User: The target is a bacterial WG repeat-containing protein, or possibly one domain of it.

Target sequence: MKRVISIFIMIFIGSVQAEDFGTCGYVPKKTEQYHYPEWKVFDRCASYDFGVLRISQEHRKRLHFGTDDLAVFFTSGQYFYVKSDGRFLPVMFYDNGADYFREGLTRSRKNGKIEFYDKHFELVLSTGYDWAWPFHDGLALVCKGCVLTPMEHGHKALEGGLWGYINKKGEEVVPVKYKSSDLPRQ

Starting minibinder: MRRPYSKTELVLISALEQVIRKYEKYKKSGSEEDEREFRKYLRMYLSMLEHMEGFPWDDEERR

Folding the sequences together gives this model.
Amino acid sequence: MKRVISIFIMIFIGSVQAEDFGTCGYVPKKTEQYHYPEWKVFDRCASYDFGVLRISQEHRKRLHFGTDDLAVFFTSGQYFYVKSDGRFLPVMFYDNGADYFREGLTRSRKNGKIEFYDKHFELVLSTGYDWAWPFHDGLALVCKGCVLTPMEHGHKALEGGLWGYINKKGEEVVPVKYKSSDLPRQ
Amino acid sequence: MRRPYSKTELVLISALEQVIRKYEKYKKSGSEEDEREFRKYLRMYLSMLEHMEGFPWDDEERR
Repeated sequence: MKRVISIFIMIFIGSVQAEDFGTCGYVPKKTEQYHYPEWKVFDRCASYDFGVLRISQEHRKRLHFGTDDLAVFFTSGQYFYVKSDGRFLPVMFYDNGADYFREGLTRSRKNGKIEFYDKHFELVLSTGYDWAWPFHDGLALVCKGCVLTPMEHGHKALEGGLWGYINKKGEEVVPVKYKSSDLPRQ
Repeated sequence: MRRPYSKTELVLISALEQVIRKYEKYKKSGSEEDEREFRKYLRMYLSMLEHMEGFPWDDEERR
């Protein structure tokens, strides 16, 4: 009885670990094998389950962190910044990659709402809005009730909702009560 | 004028470039291994596009 149970447990644990690691994408650090930094895709590389990113030791060693200690990483339909100490931040995928840092802040989506994080992965602002544009001149354009709607040719547009502006403390400098067309100029 | 992109900012463009390179290799060889590699890169690129939340192009039209 106990020998059979132990065998099944070991087999189950090994199978789960081996089969849960999926495909990932990143730019490996420069080596003799990777002479030019370029996007690579690897099987059996990483998993993202229950809010936890796991990267195999082989691939973690290949990450390129740059001067800001940030490596860009994609797996399981989610984009991340990863630090050399193993901390990670899920971020929005915008433009050509992971959401840029603007005025020291990047955007992450949590429970459908936008949050702002600094380069140390510290939460700076939990907004409660459905969308927030990056900060410019200390203000961010935000909305409640807006949705991303598919457009022709694969583009997306933010439609509907009520709009306003917040500062970096999350205070509404322009109250979130205007349709986009009625928004006062800032 | 926008500053030059860093390599981490050019990830989507780099991913597209790799899809094209894998396709060209497959077209030359015709091998099943090269086809699987091409399709792996294509599926990754399509997943990245599916999870994109927008382009600056769309923002500029609204600003």

What is the site like?

Model: The binder's two helices lie against the target's strands and loops around Trp39, Val41 and Phe74, while its tail runs past target residues 93 to 96. All structures and outcomes here are computed predictions, not experimental measurements. Changes are always in the binder, and the partners I name are the target's.

User: What does Arg2Met+Tyr5Leu do?

Model: It is predicted to be harmless, with no gain, so the starting design stays. Both positions lose their polar bonds to Asp95, though Met2 rests against Tyr100 and Arg102. Those bonds seem dispensable.

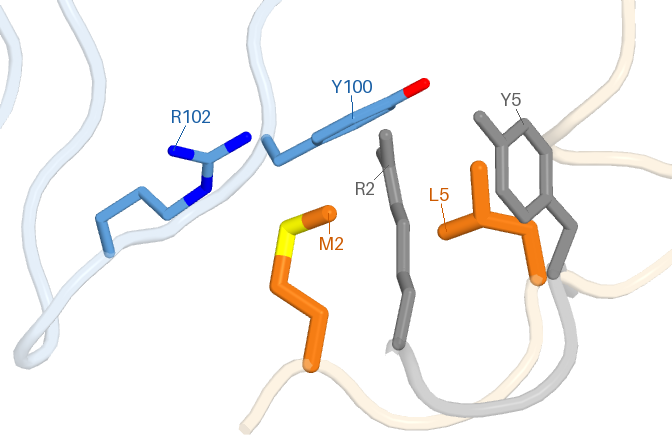
Arg2Met+Tyr5Leu near the target's Tyr100 and Arg102, with old side chains gray, new ones orange and target residues blue. In every panel, a dashed line is a polar contact in that particular model; only those that persist from model to model count as bonds in the text.

User: And Ser14Arg+Ala15Val+Arg21Asn?

Model: This candidate is expected to be a weaker binder. On the first helix, position 14 loses its hydrogen bond to the Trp39 backbone and position 21 its salt bridge with Glu38. Val15 still touches Trp39.

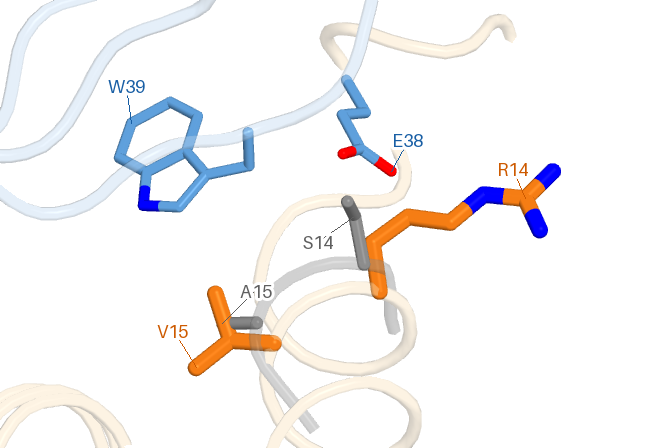
Ser14Arg and Ala15Val beside the target's Glu38 and Trp39.

User: What about Ser14Met+Gln18His+Arg21Lys?

Model: It scores far below the starting design. His18 lies against Glu38 and Trp39, but the same two polar links vanish and the binder shifts. Methionine cannot replace serine's hydrogen bond, which may contribute.

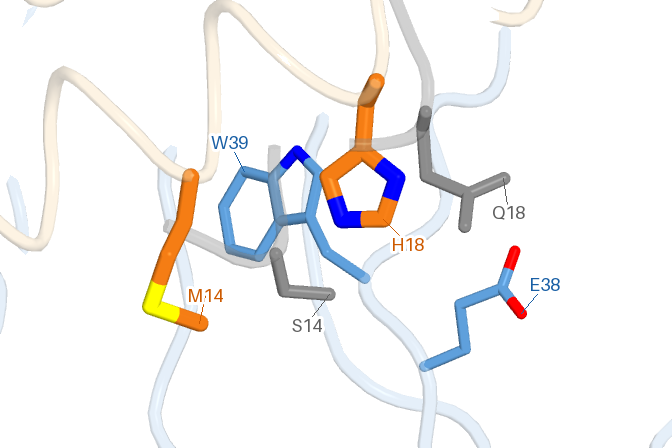
Gln18His and Ser14Met beside the target's Glu38 and Trp39.

User: How does Ser14Asn+Pro56Glu+Glu60Pro fare?

Model: It is expected to help, and becomes the best design so far. Asn14 keeps the bond to Trp39 and adds packing there and on Glu38. In the tail, Glu56 hydrogen-bonds to Tyr94 and Tyr100 and pairs with Arg102, while Pro60 finds new contacts with Trp133 and Leu141. No single change can take the credit.

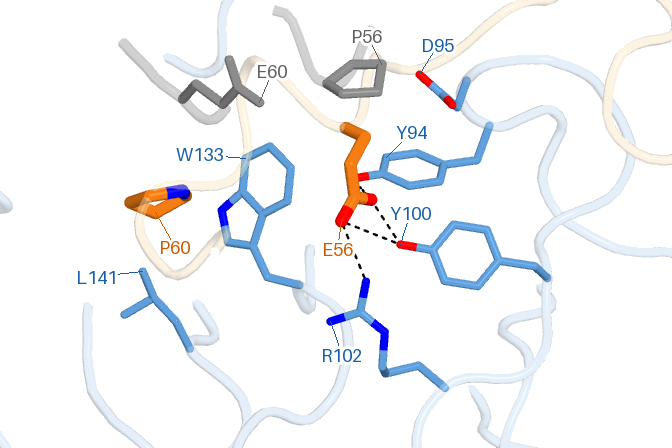
Pro56Glu and Glu60Pro among the target's Tyr94, Tyr100, Arg102, Trp133 and Leu141.

User: From there, Ala15Asp+Lys40Gly+His51Asn?

Model: The set is predicted to be very harmful, leaving no reliable binding arrangement. Possible causes include putting a charge where Ala15 meets Trp39, and removing the binder's Lys40 salt bridge to Asp43. Glycine may also loosen the second helix.

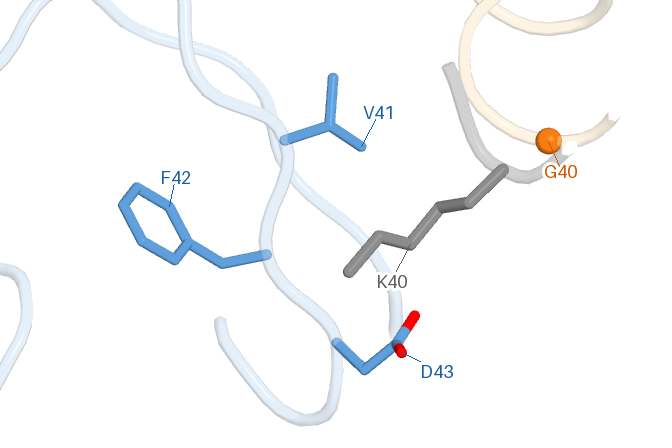
Lys40Gly, overlaid on the earlier pose, near the target's Val41 and Asp43.

User: What happens with Leu10Lys+Glu56Pro?

Model: It scores level with the best design so far, which stays. Position 10 only grazes Asn96 either way. Restoring Pro56 removes the links to Tyr94, Tyr100 and Arg102, suggesting that Glu56 alone does not explain the earlier gain.

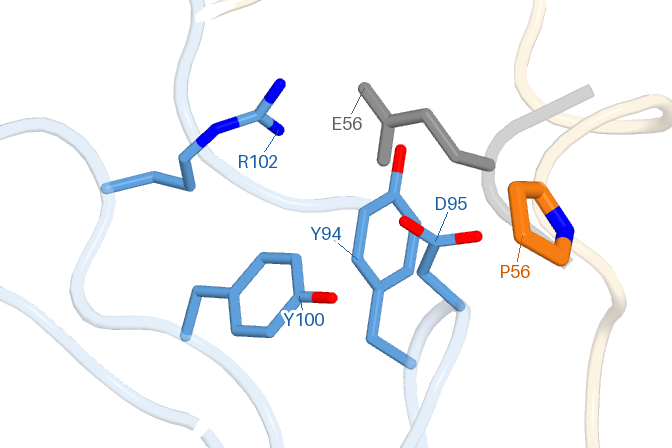
Glu56Pro near the target's Tyr94, Asp95, Tyr100 and Arg102.

User: And Arg21Lys+Met52Pro?

Model: The pair is expected to neither help nor hurt, and is not kept. Lys21 preserves the Glu38 salt bridge, so lysine can serve here. Pro52 gives up methionine's packing on Phe93 and Asp95 at no apparent cost.

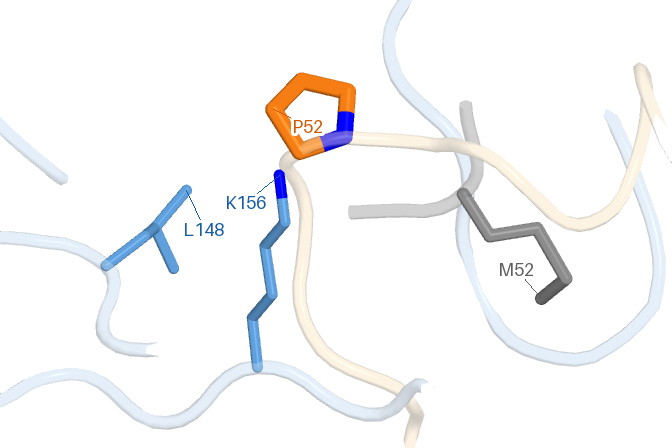
Met52Pro near the target's Leu148 and Lys156.

User: What about Lys40Trp+Met52Tyr?

Model: A much weaker binder is expected, and its placement is uncertain. Tryptophan cannot pair with Asp43, and either bulky ring might crowd the interface, but there are no dependable contacts to confirm this.

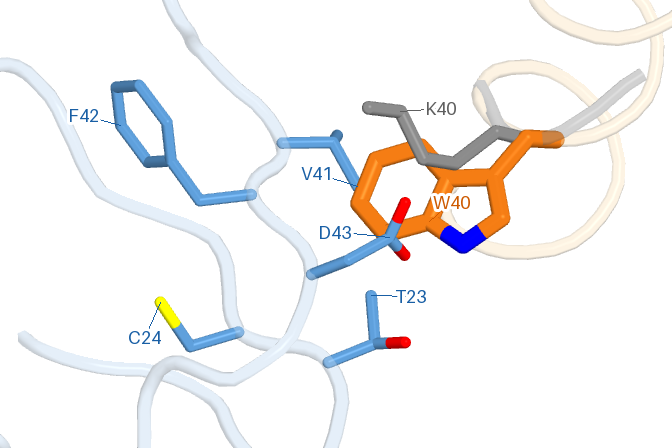
Lys40Trp, overlaid on the earlier pose, near the target's Thr23, Val41 and Asp43.

User: How does Glu53Asp+Pro60Lys do?

Model: It is predicted to be harmless but no better, so it is set aside. The shorter Asp53 retains the Arg109 salt bridge and the backbone bond to Phe93. Lys60 loses proline's packing, which therefore seems optional.

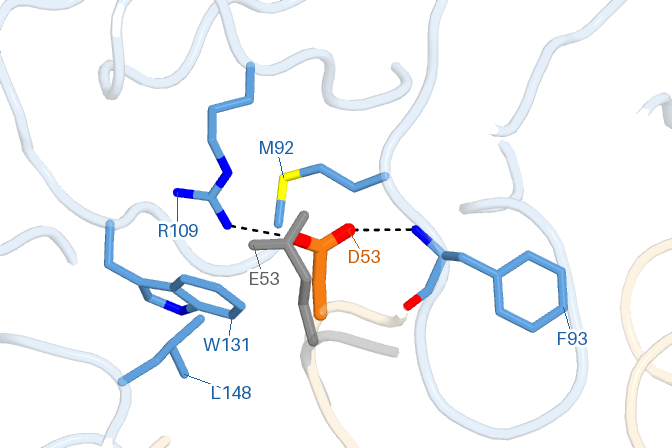
Glu53Asp beside the target's Phe93, Arg109 and Trp131.

User: And Leu10Met+Ser47Glu+Glu61Thr?

Model: This scores about the same as the best design so far and is not adopted. Glu47 gains a hydrogen bond to the Gly77 backbone, while Thr61 trades His136 and Tyr165 for Leu141. These may offset each other. Met10 stays peripheral.

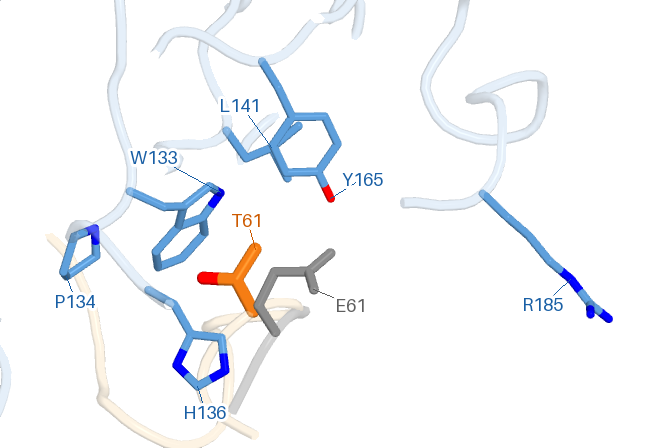
Glu61Thr near the target's His136, Leu141 and Tyr165.

User: What does Val11Ile+Ala15Val+Phe55Asn do?

Model: It is expected to hurt. Ile11 reaches Val72 and Tyr79, and Asn55 bonds to Asp95, yet the binder's Asn14, Gln18 and Tyr41 stop packing on Trp39. Larger, branched side chains may disturb the fit around that ring.

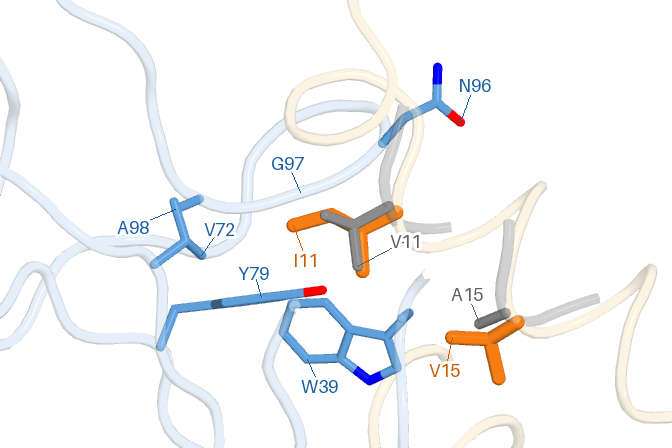
Val11Ile and Ala15Val around the target's Trp39, Val72 and Tyr79.

User: What about Leu10Ile+Glu56Asp?

Model: The predicted effect is neutral, so neither change is kept. Asp56 still bonds to Tyr94 and Tyr100, but loses the Arg102 salt bridge and sits near the similarly charged Asp95. Ile10 makes little contact.

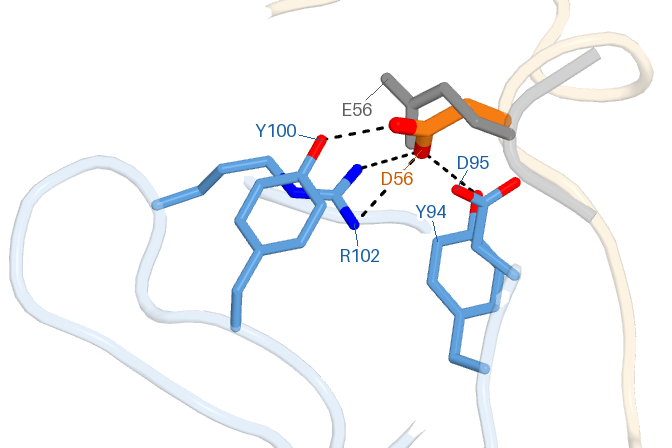
Glu56Asp among the target's Tyr94, Asp95, Tyr100 and Arg102.

User: And Met52Gln+Gly54Leu?

Model: This candidate is expected to be a stronger binder and becomes the best design so far. Leu54 keeps glycine's backbone bond to Asp95 and adds a side chain among Tyr94, Trp131, Trp133, Leu148 and Leu158. Gln52 swaps its packing for a hydrogen bond to the Asn96 backbone. Filling that hydrophobic pocket is a plausible reason, though the changes are not separated.

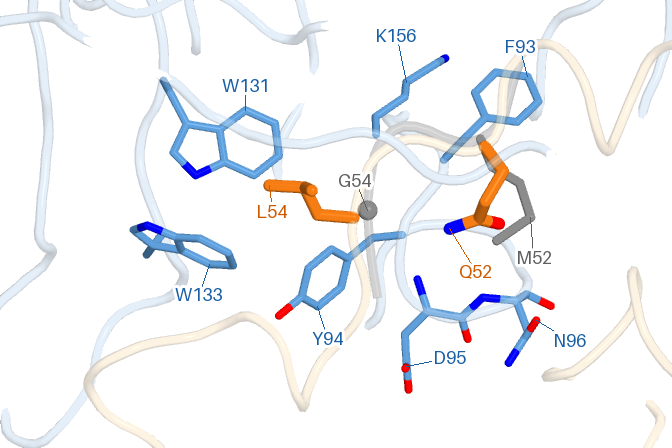
Gly54Leu and Met52Gln among the target's Tyr94, Asn96, Trp131 and Trp133.

User: On that design, Met48Arg+Glu53Tyr+Glu56Gln?

Model: It scores far below the best design so far. The binder shifts, both the Arg109 and Arg102 salt bridges disappear, and position 53 loses its backbone bond to Phe93. Arg48 brings a charge between Trp39 and Phe74. Since position 56 tolerates other substitutions, 48 and 53 are likelier causes.

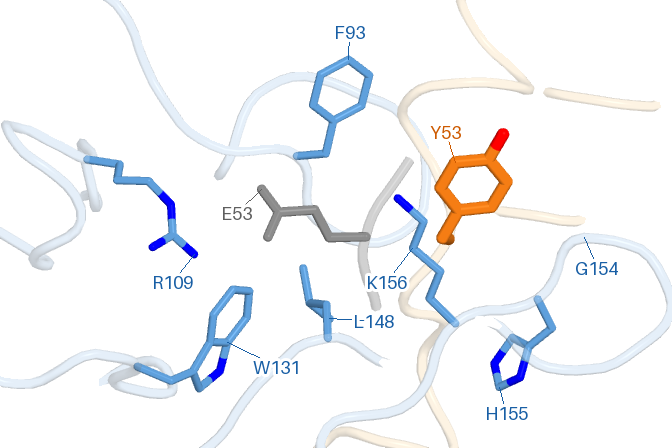
Glu53Tyr near the target's Phe93, Arg109 and His155.

User: How about Lys40Val+Leu54Met?

Model: Together they are predicted to be strongly harmful. The binder's Val40 still touches Val41 but loses the hydrogen bond to it and the Asp43 salt bridge. Met54 keeps the pocket contacts except Leu158, so losing the lysine seems the likelier cause.

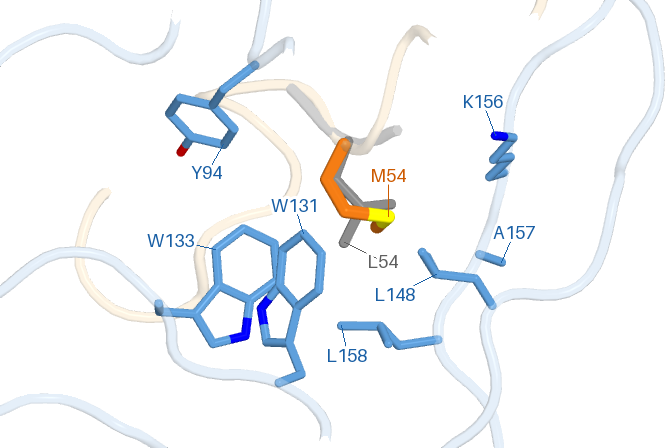
Leu54Met among the target's Tyr94, Trp131, Trp133, Leu148 and Leu158.

User: And Arg2Leu+Tyr5Met+Phe55Asp?

Model: These changes are expected to hurt. Positions 2 and 5 let go of Asp95 and Tyr100, while Asp55 puts a negative charge beside Asp95. Repulsion may matter more, since replacing positions 2 and 5 earlier appears harmless.

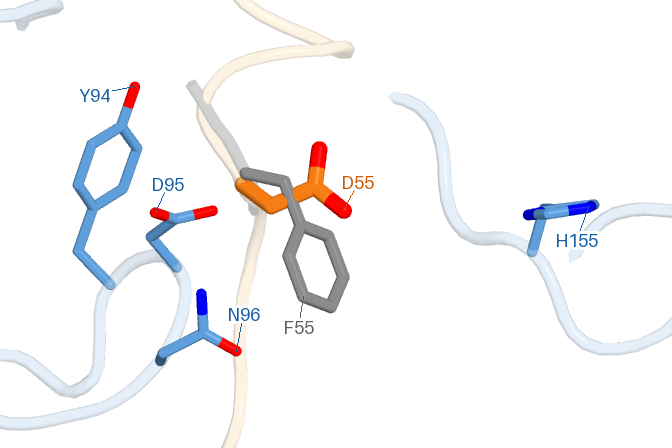
Phe55Asp near the target's Tyr94, Asp95 and Asn96.

User: Which design comes out best overall?

Model: The one carrying Ser14Asn+Met52Gln+Gly54Leu+Pro56Glu+Glu60Pro. It is expected to be a stronger binder than the starting design, and its modelled interface is confident.

Final sequence: MRRPYSKTELVLINALEQVIRKYEKYKKSGSEEDEREFRKYLRMYLSMLEHQELFEWDDPERR

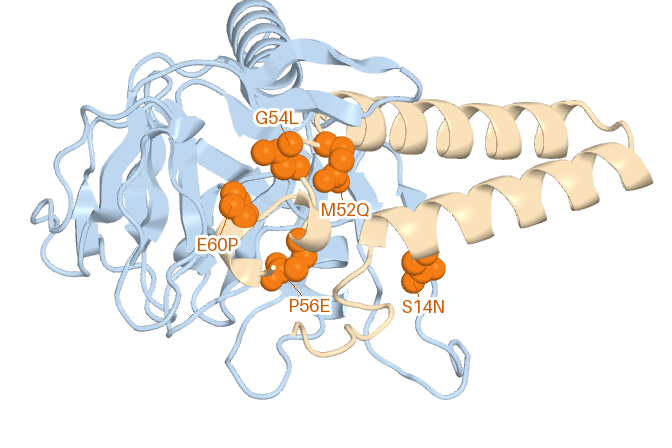
The final complex, with the target pale blue, the binder pale orange and side chains that differ from the start as orange spheres.

User: So what does this target want from a binder?

Model: The predictions favor a close fit around the target's Trp39, with binder Val11, a small Ala15 and a hydrogen-bonding serine or asparagine at 14. A positive residue at 21 pairs with Glu38. On the binder's second helix, they favor Lys40 facing Asp43, and hydrophobic Met44 and Met48 against Phe74. In the tail, they favor an acid at 53 for Arg109, leucine at 54 for the aromatic pocket, and intact backbone bonds to Phe93 and Asp95. Binder positions 10, 56 and 60 look tolerant.

They argue against replacing the binder's Lys40, enlarging Ala15, or placing a long side chain at 14, a charge at 48, an aromatic at 53 or an acid at 55. Each warning is an inference from changes made in combination.